Fitting a nanobody to a DUF4224 domain-containing protein

A surface that mixes charged and greasy groups poses an awkward problem: a binder has to cover the hydrophobic parts without leaving buried polar atoms short of partners. The site on this target, a DUF4224 domain-containing protein from Acidobacteriota, was such a surface, formed by a loop and an adjoining helical stretch. All structures and binding outcomes here were computed, and none was measured.

Target sequence: MPSELTEKKWAVLSERGCEARNLTHEDARYLVHKLGGEGRHGLCIVRNEVAERLTGPVVPADAPSVAAR

Starting nanobody sequence: QVQLVESGGGLVQAGGSLRLSCAASRRNFRLATVAWFRQAPGKEREFVAKISHDGDSTTYGDSVKGRFTISRDKGKNTVYLQMDSLKPEDTAVYYCAASWGIVDGDSADDFDYWGQGTQVTVSS

Predicted structure:
């Protein structure tokens, strides 16, 4: 059976939130290396469903509608 | 460092089609959000289209919506811009741009890496 690490079930989080989703574990490790080299902090690899739970779905940042007018 | 190379530009008559390609020097380009921008002489650089790193989200500029389609070959490091129903006002240098991971904006300032551009000329 194929390893779950080779399936696109992984996401990368940082102190900024979700940096990417739907990665193989190898690709997630590569992205952590690149972002870390660029100074990004708080990097970790989690399952996609964990990233959704921690950062929420990707939605437009116009939720502060109190300033919309 | 990511080096981007655009290809597929050229001369085409109005109403015609072109397909632009953006390829990267690195195998892991599929981990980047990719966008197309264009710049006509004497005009500001204009957002054309953006595709997320996983291919699931696309965004288009108002002037090209319905005529252009951005796509990417999952498993390869290539992004395409299919341009249909071309008009003379689509004449511009088209640039591929990229940044690692998710990019929420559609401004040129949101992208870290840029290609040298490919000329698209649409004659009447």
């Amino acid at each position: 059976m194929p390893s779950e690490l080779t399936e696109k079930k992984w996401a990368v989080l940082s102190e900024r939130g979700c940096e990417a989703r739907n990665l193989t574990h190898e690709d997630a490790r590569y992205l952590v290396h690149k972002l870390g080299g660029e100074g990004r902090h708080g990097l970790c690899i989690v399952r996609n469903e964990v990233a959704e739970r921690l950062t929420g779905p990707v939605v437009p940042a116009d939720a502060p509608s109190v300033a919309a007018r | 460092q990511v080096q981007l190379v655009e290809s597929g530009g050229g001369l085409v008559q109005a109403g015609g089609s072109l397909r632009l390609s953006c390829a990267a020097s690195r195998r892991n380009f599929r981990l980047a959000t990719v966008a197309w921008f264009r710049q006509a002489p004497g005009k500001e650089r204009e957002f054309v289209a953006k595709i997320s790193h996983d291919g699931d989200s696309t965004t288009y500029g108002d002037s090209v919506k319905g005529r252009f389609t951005i796509s990417r070959d999952k498993g390869k490091n290539t992004v395409y811009l299919q341009m249909d129903s071309l008009k003379p006002e689509d004449t511009a240098v088209y640039y591929c741009a990229a940044s690692w991971g998710i990019v929420d904006g559609d401004s040129a300032d949101d992208f870290d890496y840029w290609g040298q551009g490919t000329q698209v000329t649409v004659s009447s």

Residues are numbered sequentially along each chain, not by an antibody scheme. Each design was made from the best one so far, called the template, and compared with it. The starting nanobody could not be placed reliably on the target.

The first design modeled L31R in the binder's CDR1, and it appeared to impair binding. A hydrophobic side chain became a long, positive one, but neither version had a dependable pose from which to explain the loss.

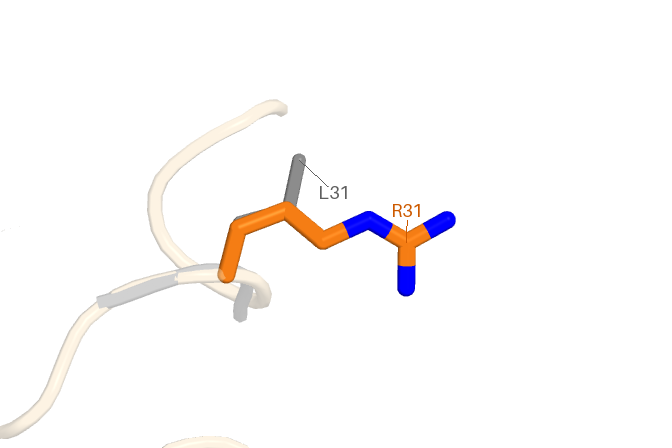
Binder mutation L31R, with the old binder laid onto the new pose, the old side chain gray and the new one orange; target residues, blue in other close-ups, are too distant to be drawn. The close-ups each come from a single predicted structure, whose polar contacts are dashed; the text follows the consensus of the predictions, so the two can differ.

Per the model, H53W in CDR2 probably impaired recognition of the target. The larger aromatic ring left the placement uncertain, so no particular contact could be blamed.

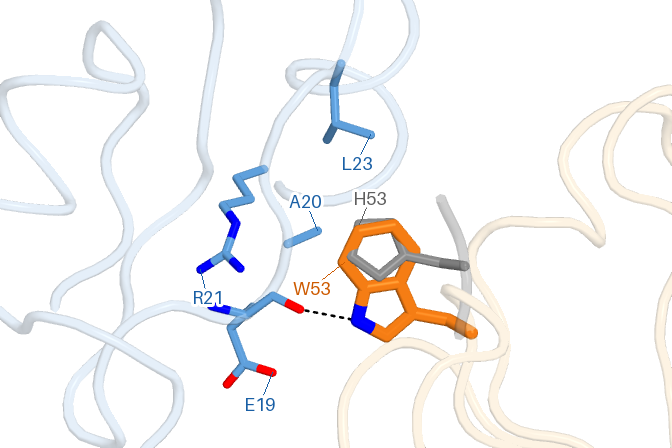
Binder mutation H53W, with target E19, A20, R21 and L23.

For R26K and L31S in CDR1 with G101A in CDR3, the predicted change in binding was a decrease. The set kept a positive charge, removed hydrophobic bulk and restricted a flexible backbone. With no settled pose, the cause remained unknown.

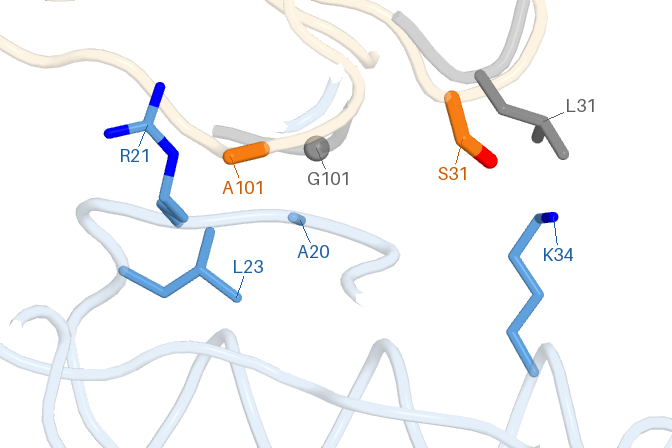
Binder mutations L31S and G101A, the old binder laid onto the new pose, with target A20, R21, L23 and K34.

Carrying H53T and G101T, the nanobody was probably a weaker binder than the template. Small, branched, polar side chains in CDR2 and CDR3 gave no trustworthy interface to interpret.

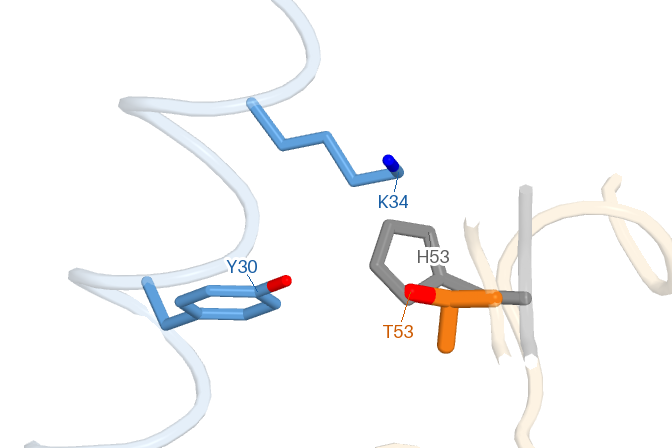
Binder mutation H53T, the old binder laid onto the new pose, with target Y30 and K34.

G101Y was modeled alone and appeared to impair binding. Tyrosine added bulk and removed glycine's backbone freedom, though the unresolved pose could not show whether either mattered.

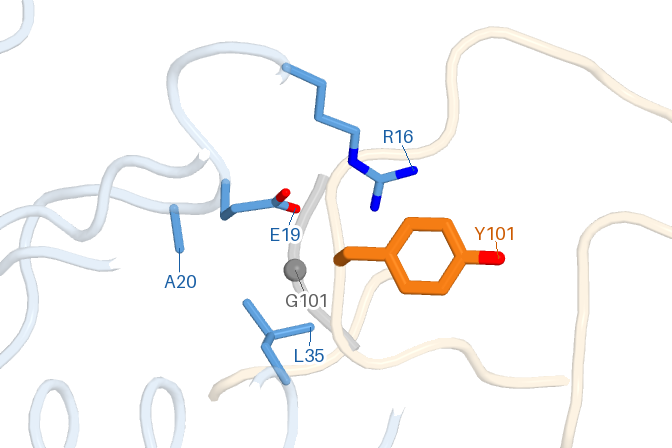
Binder mutation G101Y, with target R16, E19, A20 and L35.

According to the model, R26I, N28R and G101D together probably weakened recognition. They moved a positive charge along CDR1 and put a negative one in CDR3, again without interpretable contacts. The starting sequence remained the template.

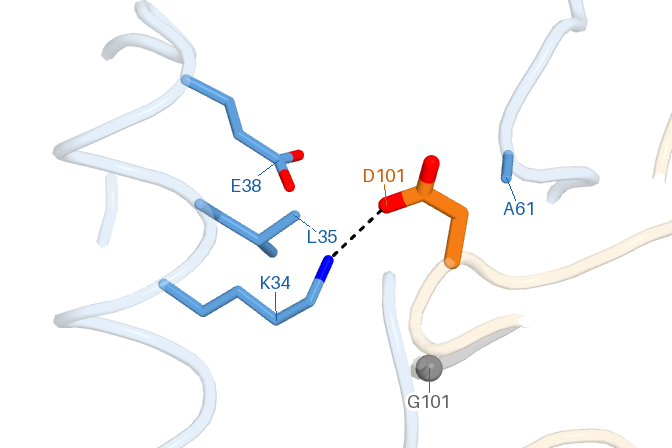
Binder mutation G101D, the old binder laid onto the new pose, with target K34, L35, E38 and A61.

For I102R in CDR3, the predicted change in binding was a large increase, and this design became the template. A well-defined pose emerged in which binder R102 lay against target R16 and E19, its side chain hydrogen bonding to the backbone of target R16 and C18. Its own backbone bonded to target R16 and E19, including a main-chain pairing with E19.

Arginine offers several hydrogen-bond donors where isoleucine's side chain has none, which plausibly let it grip the loop's exposed carbonyls. That benefit apparently outweighed the nearby positive charge of target R16.

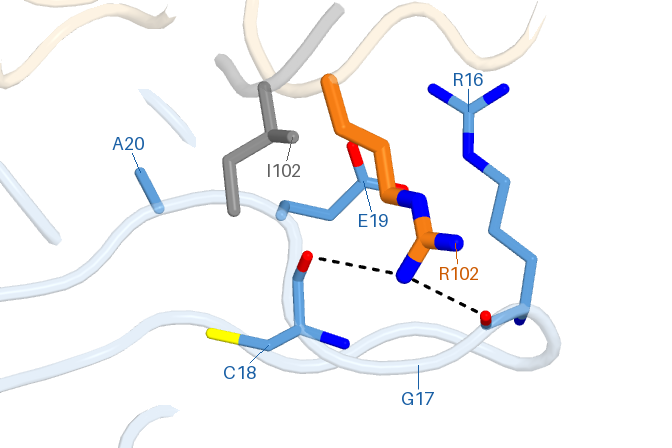
Binder mutation I102R, with target R16, G17, C18, E19 and A20.

Carrying N28D, D54T and D104P, the nanobody was predicted to bind far more weakly than the template. Previously, binder N28 had rested on target Y30, binder D54 had formed a salt bridge with target R21, and binder D104 had grazed target R16. Now the reliable pose was gone. Losing the salt bridge or constraining CDR3 with proline could have contributed, but no mutation was isolated.

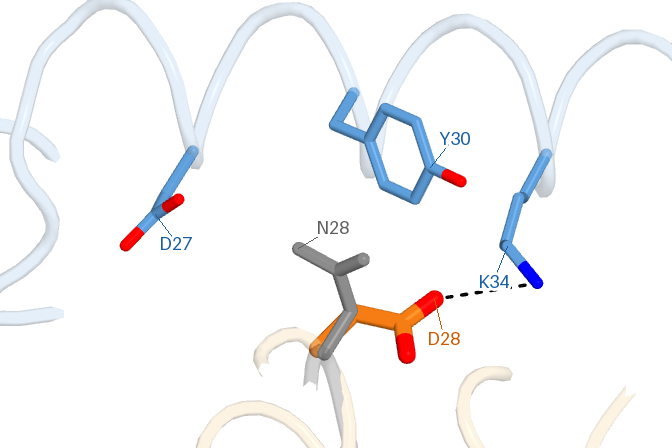
Binder mutation N28D, with target D27, Y30 and K34.

The next design modeled R30I, L31K and R102L, which appeared to impair binding severely. In the template, binder R30 had paired with the charge of target D27, and binder L31 had nestled against target L23, D27, Y30 and L31. The mutations removed that salt bridge, introduced a charge opposite a largely hydrophobic patch, and deleted the side-chain donors at binder position 102. Any of these might explain why the binder no longer found a clear placement.

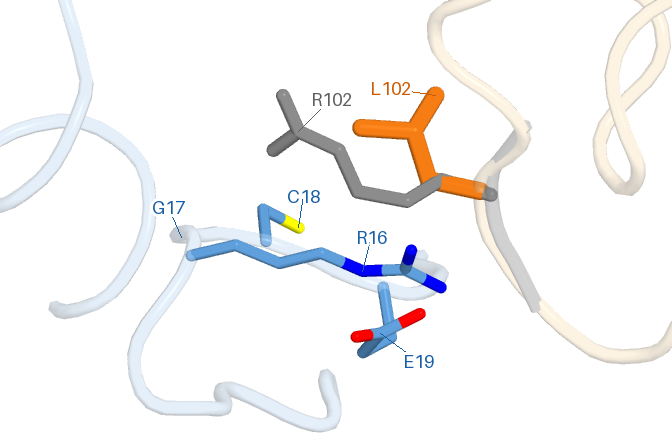
Binder mutation R102L, the variant laid onto the earlier design's pose, with target R16, G17, C18 and E19.

Per the model, L31V, A32L and W100F probably enhanced recognition, and all three were carried forward. Binder V31 kept leucine's contacts with target D27, Y30 and L31 but no longer reached L23. In CDR3, F100 lay against target L31 and K34, where tryptophan had met Y30 and K34. Binder position 32 made no consistent contact before or after.

Elsewhere, binder N28 gained a hydrogen bond to target Y30, binder R30 settled against target D27, and binder D54 traded its salt bridge with target R21 for a hydrogen bond to target N22. Smaller hydrophobic residues may have seated the binder better on the helix, although the gain belonged to the set as a whole.

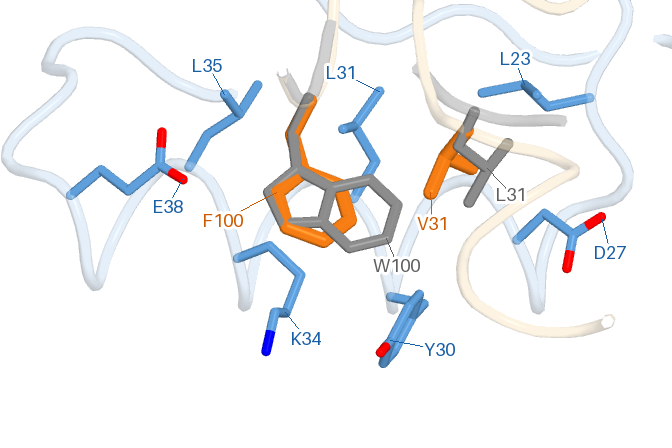
Binder mutations W100F and L31V, with target L23, D27, Y30, L31, K34, L35 and E38.

For N28S in CDR1, the predicted change in binding was essentially none. Serine preserved the hydrogen bond to target Y30 but lost asparagine's packing against it, and the pose shifted. A small polar residue seemed sufficient here. The template kept N28.

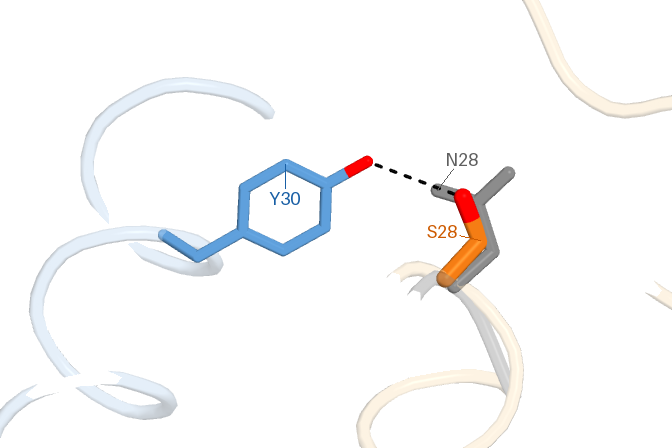
Binder mutation N28S, with target Y30.

Carrying D56Q in CDR2, the nanobody was expected to bind about as well as the template. Aspartate had only brushed target N22, and glutamine made no lasting contact, so little seemed to be at stake in this pose. The mutation was not kept.

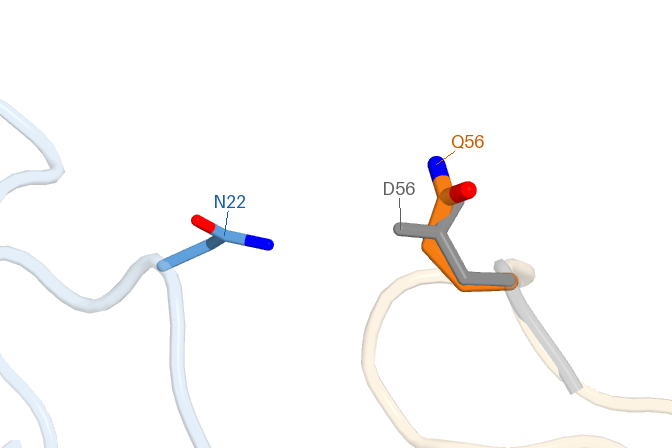
Binder mutation D56Q, with target N22.

Modeled together, N28T, V31L and R102I appeared to impair binding greatly. Binder T28 touched target Y30 without the hydrogen bond, while binder L31 reached target L23 again. Binder I102 still lay along the target loop and kept a hydrogen bond from its backbone to target E19, but lost the bonds to target R16 and C18 and the main-chain pairing.

Binder F100 also picked up target Y30, while binder R30 lost its packing with target D27 and binder D54 its bond to target N22. Given the earlier effect of I102R alone, losing arginine was the likeliest main cause: packing apparently could not replace its hydrogen bonds.

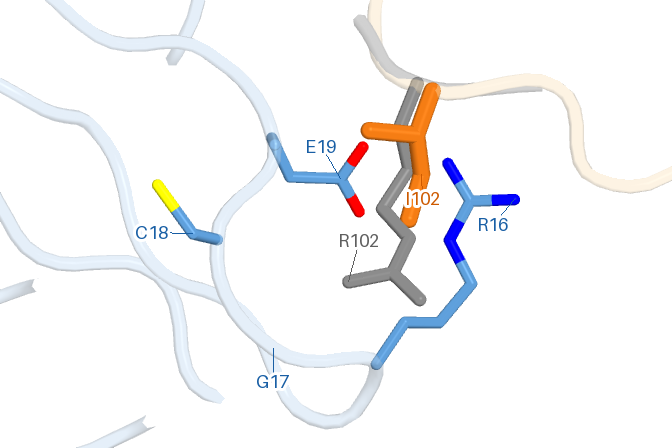
Binder mutation R102I, with target R16, G17, C18 and E19.

In the model, G101A alone probably impaired recognition. Glycine had only skimmed target E19 and L31, whereas alanine pressed against both and against target L35. However, neighboring binder R102 lost a backbone hydrogen bond to target E19, and binder K74 came near the like charge of target K8. The added methyl may have disturbed CDR3 enough to cost more than its packing returned.

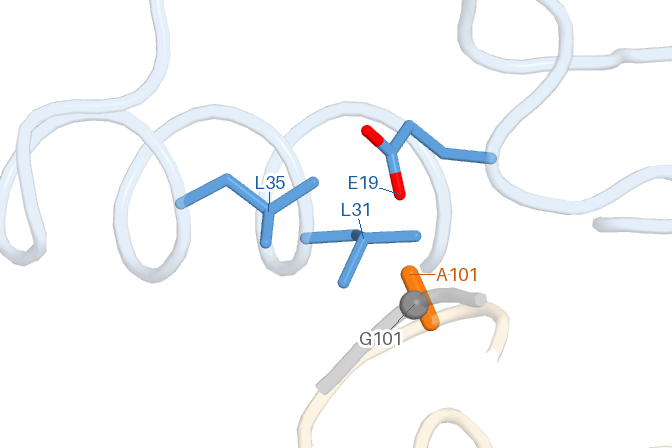
Binder mutation G101A, with target E19, L31 and L35.

For D54L in CDR2 with D112N in CDR3, the predicted change in binding was an increase, and both entered the template. Binder L54 gave up aspartate's hydrogen bond to target N22 and instead lay against target R21 and N22. Binder D112 had sat near the similarly negative target E38, whereas neutral N112 hydrogen bonded to it. Binder V31 also exchanged contact with target D27 for L23. Relieved repulsion and added packing were both plausible benefits, but their shares could not be separated.

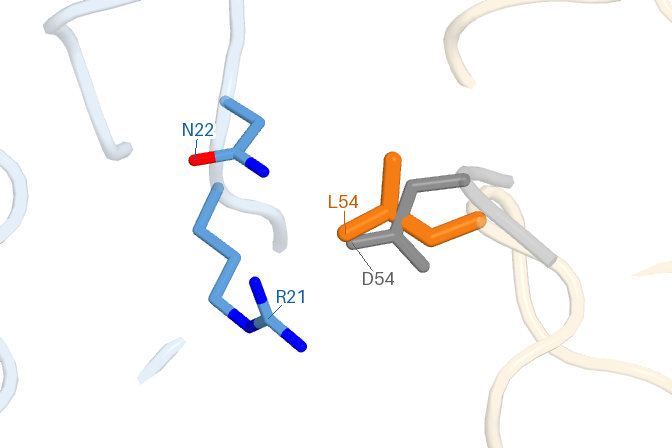
Binder mutation D54L, with target R21 and N22.

Carrying V31L and H53N, the nanobody was predicted to be a far weaker binder than the template. Binder H53 had fitted against target A20 and R21 and hydrogen bonded to the R21 backbone, while asparagine made only glancing contact with target A20 and L23. Leucine at binder position 31 gained target D27 but lost target L31, and binder F100 gained target Y30. Losing histidine's hold on the loop was a reasonable explanation, though the larger leucine may have contributed.

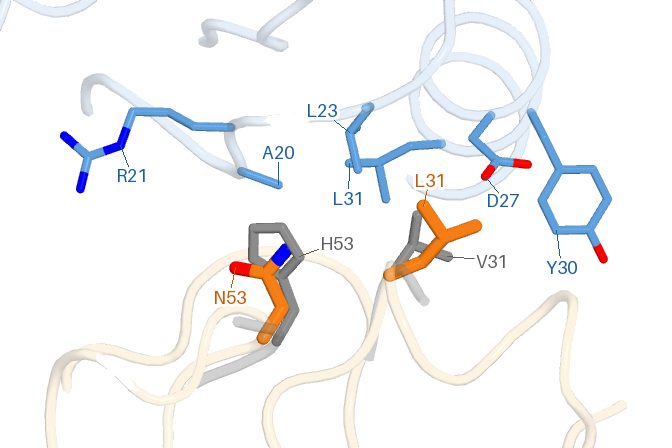
Binder mutations V31L and H53N, with target A20, R21, L23, D27, Y30 and L31.

The best design overall carried L31V, A32L, D54L, W100F, I102R and D112N. It had a confidently modeled interface and was predicted to bind far better than the start.

Its sequence: QVQLVESGGGLVQAGGSLRLSCAASRRNFRVLTVAWFRQAPGKEREFVAKISHLGDSTTYGDSVKGRFTISRDKGKNTVYLQMDSLKPEDTAVYYCAASFGRVDGDSADDFNYWGQGTQVTVSS

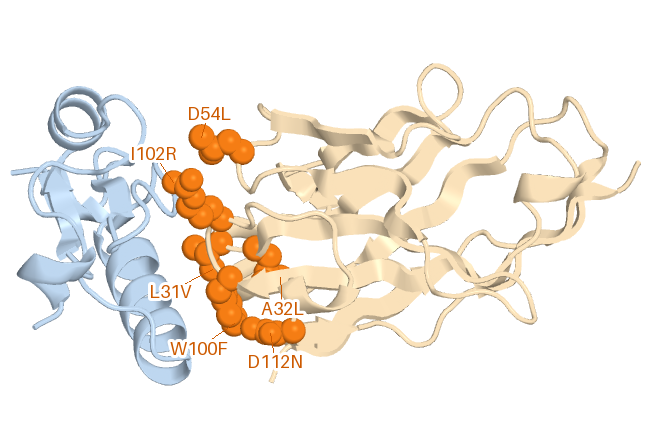
The whole final complex, with the target pale blue, the binder pale orange and side chains that differ from the start shown as orange spheres.

The predictions favored a binder that met the target loop with hydrogen bonds. The clearest preference was arginine at binder position 102, bonding to the backbone of target R16 and C18, with glycine beside it at 101. In CDR2 of the best design, H53 held the backbone of target R21, L54 covered target R21 and N22, and D56 formed a salt bridge with target R21, although D56 had been replaceable in an earlier template.

Along the helix, the favored design combined moderate hydrophobic bulk with polar partners. Binder V31 and F100 together covered target L23, Y30, L31 and K34, and binder R30 paired with target D27. Binder R27 leaned on target Y30, which also hydrogen bonded to a small polar residue at binder position 28. Binder N112 and Y113 offered neutral donors to target E38.

The predictions argued most directly against an aliphatic residue at binder position 102 and against replacing G101. With less certainty, because the evidence came from combined mutations or uncertain poses, they also disfavored replacing binder H53, putting a charge at position 31, or leaving an acid facing target E38.